# Stepwise mutation of a minibinder against FlhD

The target was the flagellar transcriptional regulator FlhD from Methylocaldum.

Target sequence: METDNTDIYEMNLGYLIKAREMVMSGRPHQAMVKLGLTPDAVRLLPAIPIRRLQTIAQRDMLCFAPRFAPGCWREILMGGSKLSDEDSARRLILLVGGGSNGVPARQ

Starting minibinder sequence: STRDEVERLIAETFEPETAEIFIGAARAIIEDMASEDELADKYDLAEAFVLYITGNAPPEKRDKVRRDLAKLMLRVIEEMLQ

Predicted structure:
């Protein structure tokens, strides 16, 4: 029961610590784009002590979500390797073509 | 230049304060793309950037931003390969 929450906690904490490390090492734009942080989160993270991040990480759910649209999971898991130049180019080209299956509506 | 077109698209999509931040992100990501040795990593960064900007855009502008920015990022990569 509580062991399952410990795994979620560790994932949440790892995400928050990585985000903070990226910002403090002078890579705030990469934190935004690679980790999905908002500009406000990037501005606030350097001032947050690790103890506070541990408290924030104690949740029953992840504090982040994958970017993959619901329709993209099969392609990503079964064949669309990011190591293949062709597969990576195809994903970007699909965004041109309007086939952005389930791009999250953030607003 | 293609980079200028990326910046103009961001400037016309977002409020000025937000646009300035995302133009900074465009410059940083394009520089990181130039530094990547693997072509697949260039494409992955470009995709991440397109999805990030699109997700932050006003809903009514998302389709246009996604298409136009993806086209521009493909062109940026093409120019890097010359």
């Amino acid at each position: 029961m509580e062991t399952d929450n410990t795994d979620i906690y560790e994932m949440n904490l790892g995400y928050l610590i990585k985000a903070r490390e990226m910002v403090m090492s002078g890579r705030p734009h990469q934190a935004m784009v690679k980790l999905g942080l908002t500009p406000d989160a990037v501005r606030l993270l350097p001032a947050i002590p690790i103890r506070r991040l541990q408290t924030i990480a104690q949740r029953d759910m992840l504090c982040f979500a994958p970017r993959f649209a619901p329709g993209c999971w099969r392609e990503i898991l079964m064949g669309g390797s990011k190591l293949s130049d062709e597969d990576s180019a195809r994903r970007l080209i699909l965004l041109v073509g309007g086939g952005s299956n389930g791009v999250p509506a953030r607003q | 230049s293609t980079r200028d077109e990326v910046e103009r698209l961001i400037a016309e999509t977002f409020e000025p304060e937000t646009a300035e931040i995302f133009i900074g992100a465009a410059r940083a990501i394009i520089e990181d793309m130039a530094s990547e040795d693997e072509l697949a990593d260039k494409y992955d960064l470009a995709e991440a950037f397109v999805l990030y900007i699109t997700g932050n855009a006003p809903p009514e502008k998302r389709d246009k931003v996604r298409r136009d920015l993806a086209k521009l990022m493909l062109r940026v990569i093409e120019e890097m390969l010359q």

All structures and outcomes described here were computed, and none was tested by experiment.

Step 1. Arg66Gln was predicted to be harmless relative to the parent (the best design so far, here the starting one). In binder helix 4, glutamine still lay against target Leu95 but gave up arginine's hydrogen bond to that residue's backbone and its contact with Gly98. Both therefore seemed dispensable. The parent was kept.

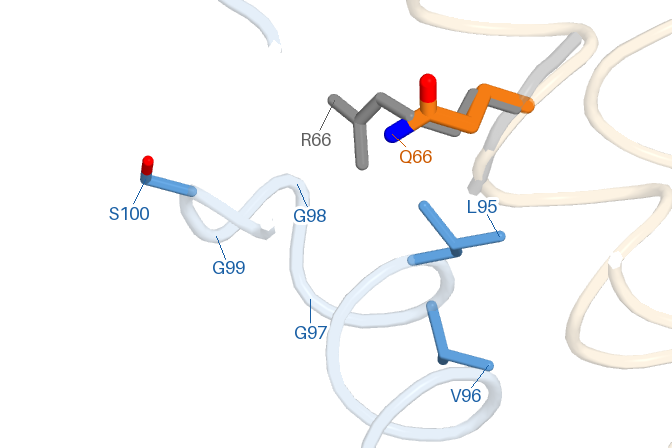
Arg66Gln beside target Leu95 and Gly98, with the old side chain in gray, the new one in orange and target residues in blue. Each close-up shows one of several predicted models, with close polar atoms joined by dashes; the text follows the consensus of the predictions, so the two can differ.

Step 2. Ala46Met left the modelled interaction about as strong as before. The helix 3 alanine had grazed target Leu92, whereas the longer methionine found no stable partner. Binder hydrogen bonds to target Asp85 and Ser88 disappeared while Tyr52 gained packing against target Leu37. The mutation was not retained.

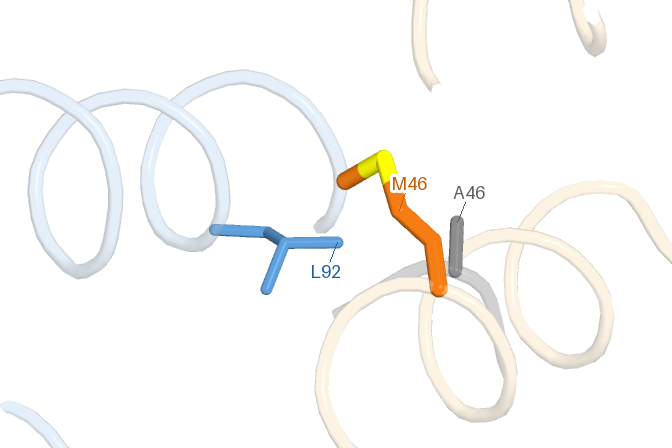
Ala46Met near target Leu92.

Step 3. Ala28Leu/Ala40Gln/Tyr52Phe/Pro58Phe underperformed severely in silico and was discarded. No reliable binding mode emerged. In the parent, Ala28 (helix 2) had touched target His29, Ala40 (helix 3) had met Asp85, and loop residue Pro58 had no lasting contact. Phenylalanine lacks the hydroxyl with which Tyr52 (helix 3) could bond to the target Leu37 backbone, one possible cause among several.

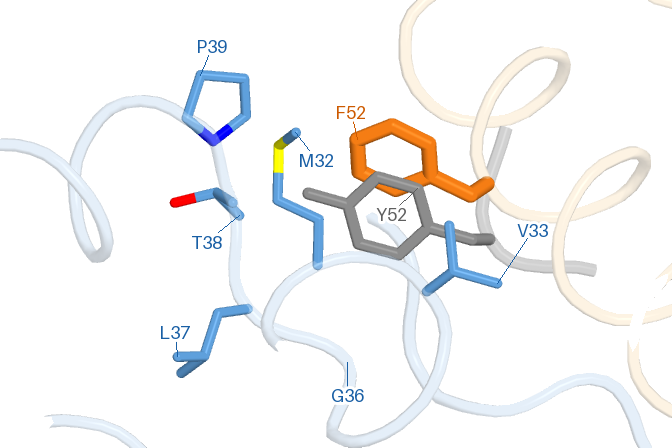
Tyr52Phe with target Met32, Val33, Gly36 and Leu37.

Step 4. Tyr52Met/Ala70Leu was far inferior by the score, and the parent stood. Again the binder could not be placed with confidence. Methionine removed the ring that had covered target Met32, Val33 and Gly36, while leucine added bulk where Ala70 (helix 4) had fitted against target Leu95 and Val96. Either could have been responsible.

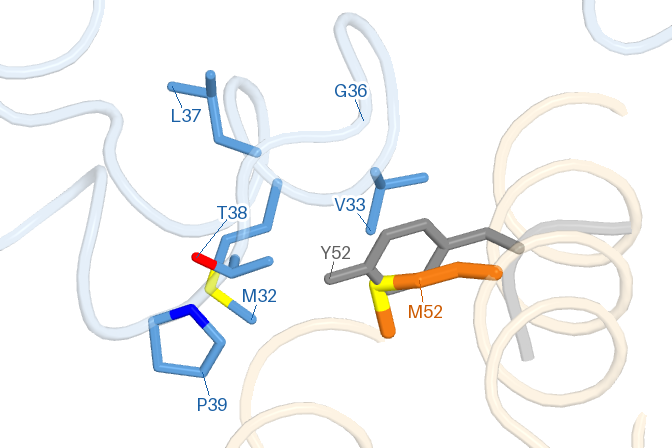
Tyr52Met with target Met32, Val33, Gly36 and Leu37.

Step 5. Phe22Arg/Ala25Val, both in helix 2, was predicted to be very harmful and was dropped. The position of the binder became uncertain. Phe22 had rested on target Met32 and Pro39, a nonpolar patch presumably ill suited to a charge, although the enlargement of Ala25 beside target His29 was not tested separately here.

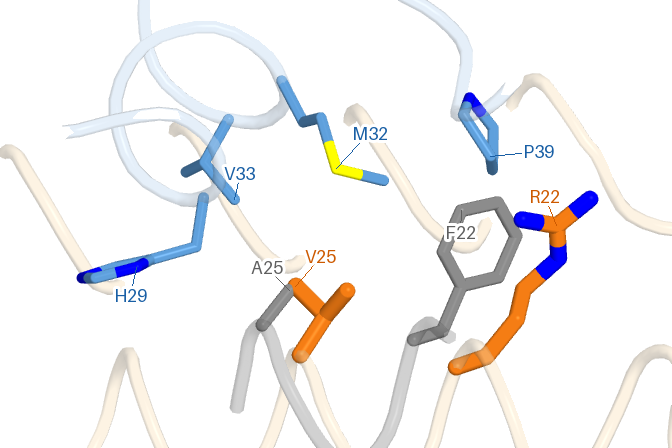
Phe22Arg/Ala25Val near target His29, Met32 and Pro39.

Step 6. With Leu39Lys/Leu45Ile/Phe49Leu/Ala57Met, the modelled interaction weakened, so the parent remained. The three helix 3 positions kept their respective target partners, Asp85, Lys34 and Val33, and loop position 57 stayed unengaged. The damage may have been indirect, since Phe22 left target Met32 and Pro39, and Tyr52 lost its hydrogen bond.

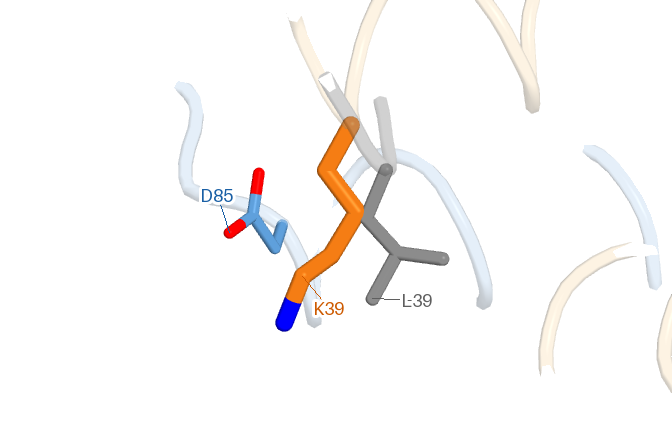
Leu39Lys beside target Asp85.

Step 7. Ala70Val performed on a par with the parent in silico and was not adopted. Valine kept target Val96 and exchanged Leu95 for Leu92, while neighbouring Lys71 lost its hold on Val96. This hydrophobic site apparently accepted a slightly larger side chain without rewarding it.

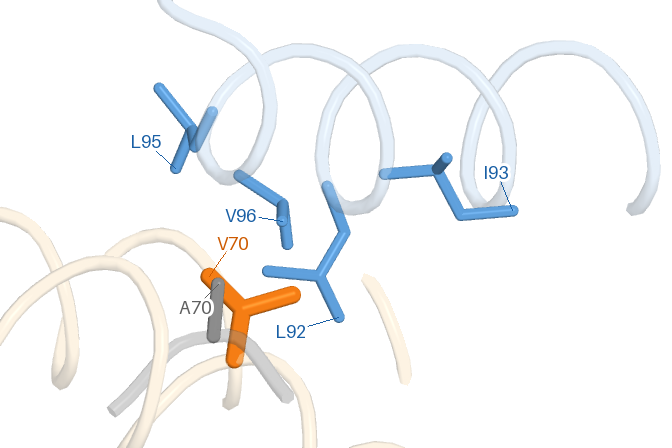
Ala70Val among target Leu92, Ile93, Leu95 and Val96.

Step 8. Ile21Leu/Phe49Trp made the modelled interaction much weaker and was rejected. Leu21 (helix 2) retained target Met32 and Pro39 and added Arg43. Trp49 still met target Val33, but Tyr52 no longer did, and binder Asp32 parted from target Gln30. The bulky indole may have displaced its neighbours.

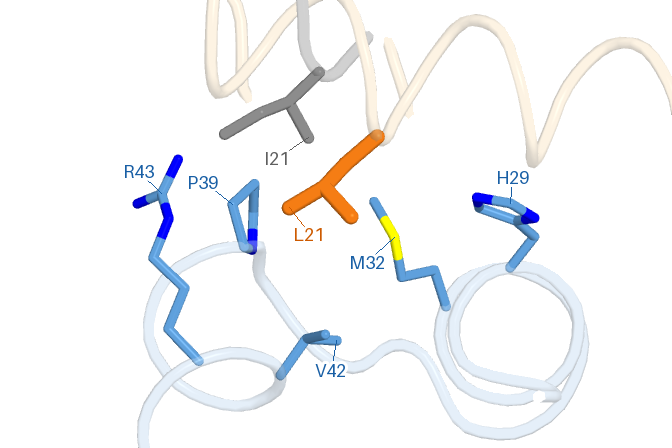
Ile21Leu near target Met32, Pro39 and Arg43.

Step 9. Asp32Ser was inferior by the score and was not kept. The helix 2 aspartate had packed against and hydrogen-bonded to target Gln30, which the shorter serine scarcely reached. Length, negative charge or both probably mattered at this polar site.

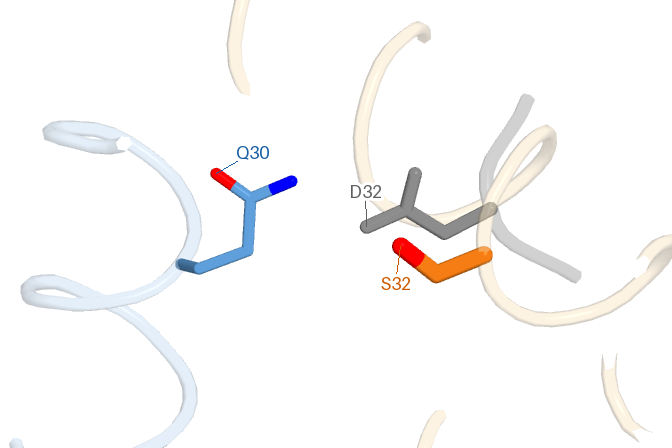
Asp32Ser beside target Gln30.

Step 10. Ala46Trp/Arg67Glu/Lys71Arg/Leu74Ser underperformed the parent in silico and was set aside. The binder shifted, leaving Trp46 and Glu67 (helix 4) with only glancing contacts and Arg71 detached from target Val96. Ser74, also in helix 4, replaced leucine's packing on target Leu92 and Ile93 with hydrogen bonds to Glu86 and Arg90, plausibly a poor exchange for hydrophobic burial.

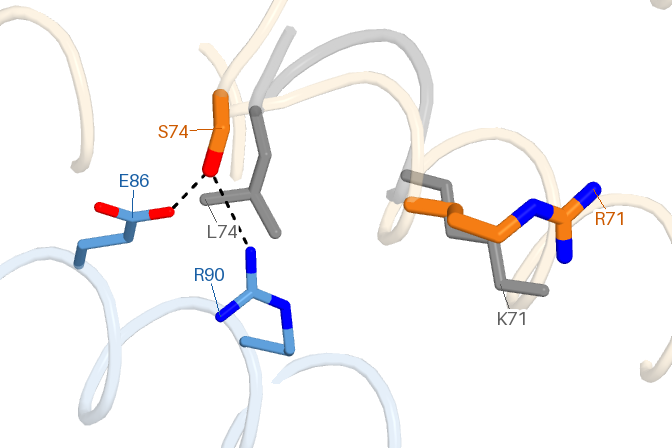
Leu74Ser and Lys71Arg with target Glu86 and Arg90, the old binder superposed on the new pose.

Step 11. Phe22Val/Tyr52His was predicted to be harmful, leaving the parent in place. The smaller valine only brushed target Met32 and Pro39. Histidine bonded to the backbones of target Met32 and Leu37 but lost Val33, suggesting that extra polar bonds did not compensate for thinner nonpolar cover.

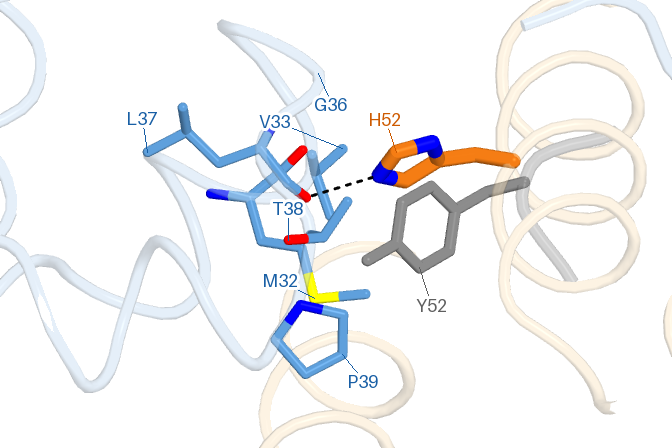
Tyr52His with target Met32, Val33, Gly36 and Leu37.

Step 12. Ile21Leu/Ile29Leu was level with the parent by the score and was not carried forward. Leu21 again added target Arg43, and Leu29 (helix 2) preserved the contact with Val33. Binder Asp32 lost target Gln30 without a net penalty. Tolerance of Leu21 here pointed to Phe49Trp as the likelier problem in step 8.

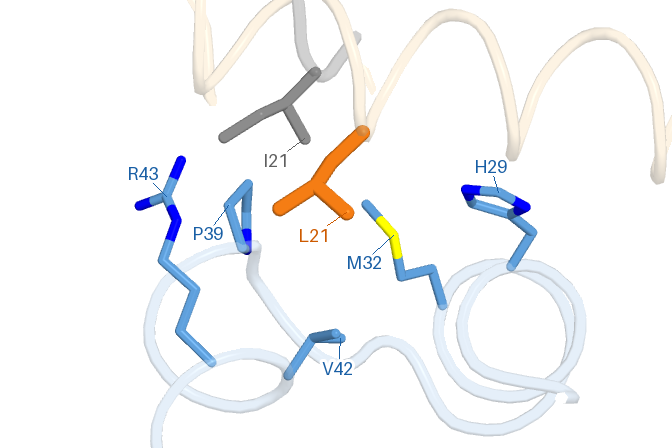
Ile21Leu near target Met32, Pro39 and Arg43.

Step 13. Ala40His/Arg67Ser strengthened the modelled interaction and became the new parent. Histidine kept alanine's backbone hydrogen bond to target Asp85, added another through its side chain and reached Leu83. The compact Ser67 settled against target Val96 and bonded to its backbone, where arginine had made only marginal contact. Either or both may have supplied the gain.

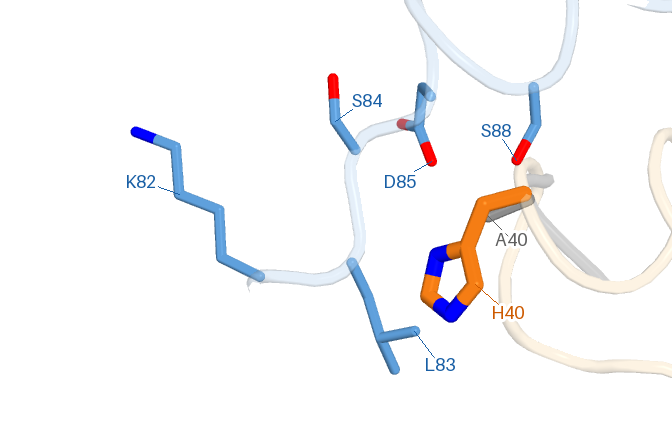
Ala40His near target Leu83 and Asp85.

Step 14. Leu45Arg was predicted to be strongly harmful and was discarded. Leucine had lightly touched target Lys34, and arginine placed a second positive charge close to it. Electrostatic repulsion was the likely explanation.

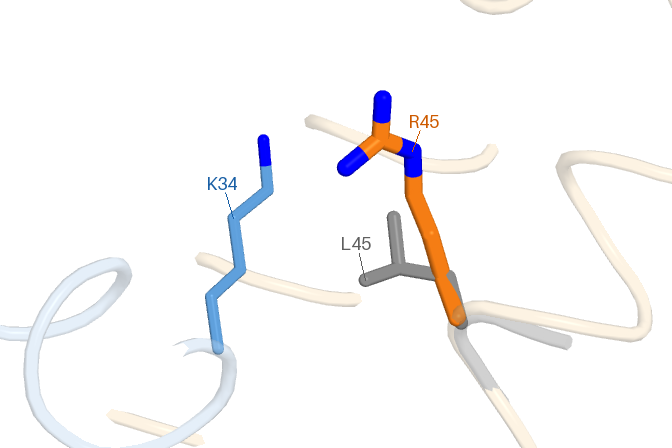
Leu45Arg beside target Lys34.

Step 15. Phe22Tyr/His40Met/Phe49Ile/Ser67Ala proved inferior by the score, and the parent was retained. Tyr22 preserved its packing, while Ile49 nearly lost target Val33. Met40 and Ala67 still touched the target but could not form the side-chain hydrogen bonds to Asp85 and Val96, consistent with those bonds having helped in step 13.

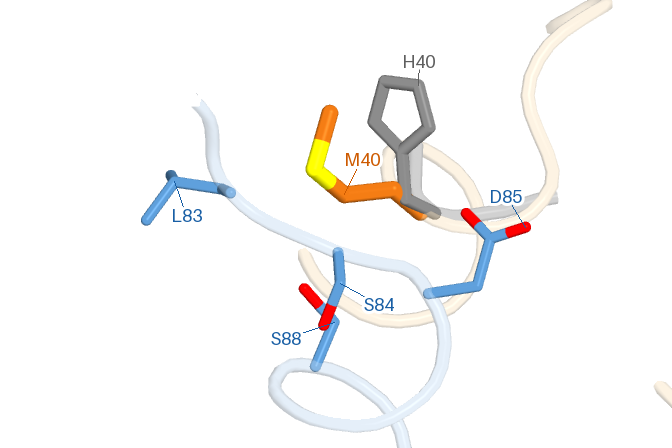
His40Met near target Leu83, Ser84 and Asp85.

Step 16. Asn56Tyr outperformed the parent in silico and replaced it. Asparagine, at the end of helix 3, had made no persistent contact, whereas tyrosine skimmed target Leu37, Thr38, Pro39 and Arg106. The ring may have extended the interface, although such light contacts explained the gain only in part.

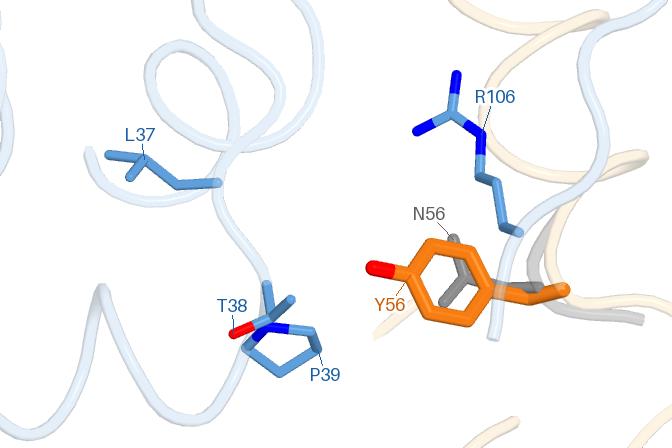
Asn56Tyr near target Leu37, Thr38, Pro39 and Arg106.

Step 17. Ala25Val was predicted to be harmless but brought no advantage, so the parent stayed. Valine lay against target His29 as alanine had, while Phe22 lost target Met32 and Tyr52 lost Gly36. This tolerance implicated Phe22Arg in step 5, albeit in a different background.

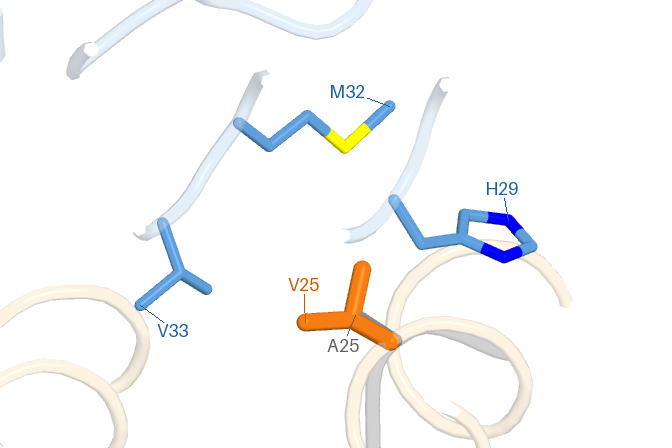
Ala25Val near target His29, Met32 and Val33.

Step 18. Ala25Val/Phe49Ser/Leu51Lys/Arg66Gln was superior by the score and became the parent. Val25 and Ser49 kept target His29 and Val33, respectively. Lys51 (helix 3) and Gln66 both stayed on target Leu95 but shed other contacts, and binder Asp32 left target Gln30, pairing instead with Lys34. Because Ala25Val and Arg66Gln had each been neutral alone, positions 49 and 51 or the combination may have been responsible; the contacts did not settle this.

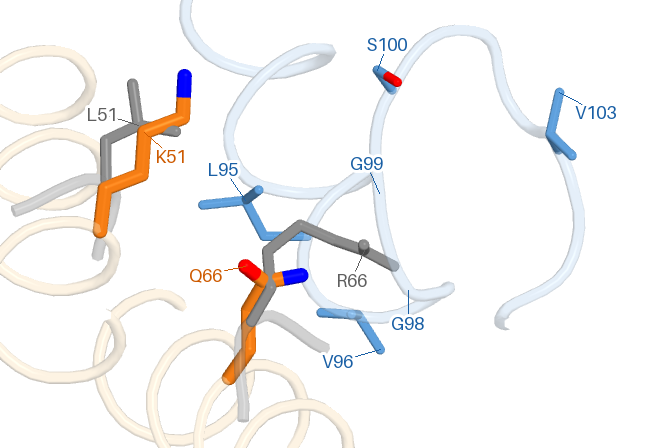
Arg66Gln and Leu51Lys near target Leu95, Gly98 and Val103.

Step 19. Under Asp32Tyr/Tyr52Met, the modelled interaction became far weaker, and the pair was rejected. Tyr32 replaced the salt bridge to target Lys34 with packing and a hydrogen bond. Met52 still covered target Met32 and Val33 but lost the bond to the Leu37 backbone. Either polar loss could have contributed.

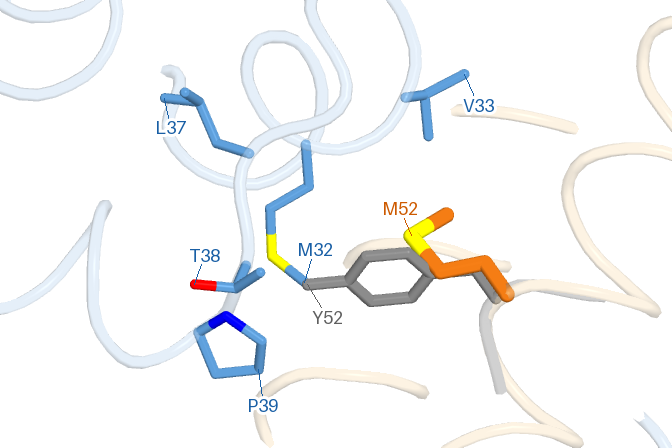
Tyr52Met with target Met32, Val33 and Leu37.

The best design overall was that of step 18, carrying Ala25Val/Ala40His/Phe49Ser/Leu51Lys/Asn56Tyr/Arg66Gln/Arg67Ser. It greatly outperformed the starting design in silico, and its interface was predicted with confidence.

Final sequence: STRDEVERLIAETFEPETAEIFIGVARAIIEDMASEDELHDKYDLAEASVKYITGYAPPEKRDKVQSDLAKLMLRVIEEMLQ

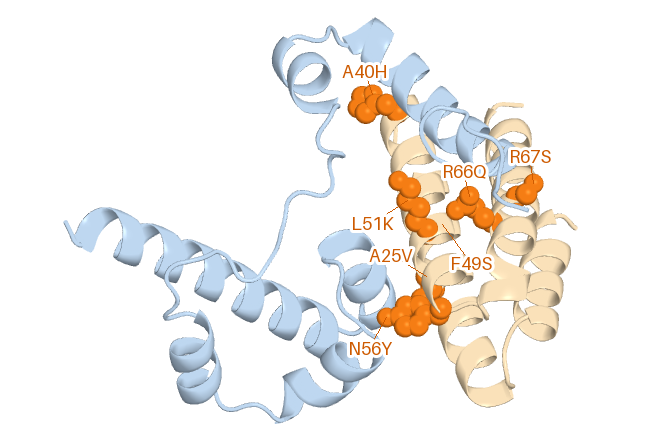
The final complex, with the target in pale blue, the binder in pale orange and side chains that differ from the start as orange spheres.

The predictions favored a binder that covered two hydrophobic regions of FlhD and added polar bonds around them. At target Met32, Val33 and Pro39, they favored aliphatic residues at binder positions 21 and 29, phenylalanine at 22, and tyrosines at 52 and 56. Every design that replaced Tyr52 fared worse, though all carried other mutations. Target Leu92, Ile93, Leu95 and Val96 were covered by binder Tyr43, Val50, Leu74 and small residues at 46 and 70.

The favored polar partners were binder His40 for target Asp85, Ser67 for the Val96 backbone, and Asp32 near Gln30 and Lys34. Binder Asp44 and Glu47 paired with target Arg91 but were never varied. The clearest feature to avoid was positive charge at binder position 45, beside target Lys34, and shortening Asp32 to serine was also disfavored. Combined mutations argued more tentatively against arginine at 22, tryptophan at 49 and serine at 74.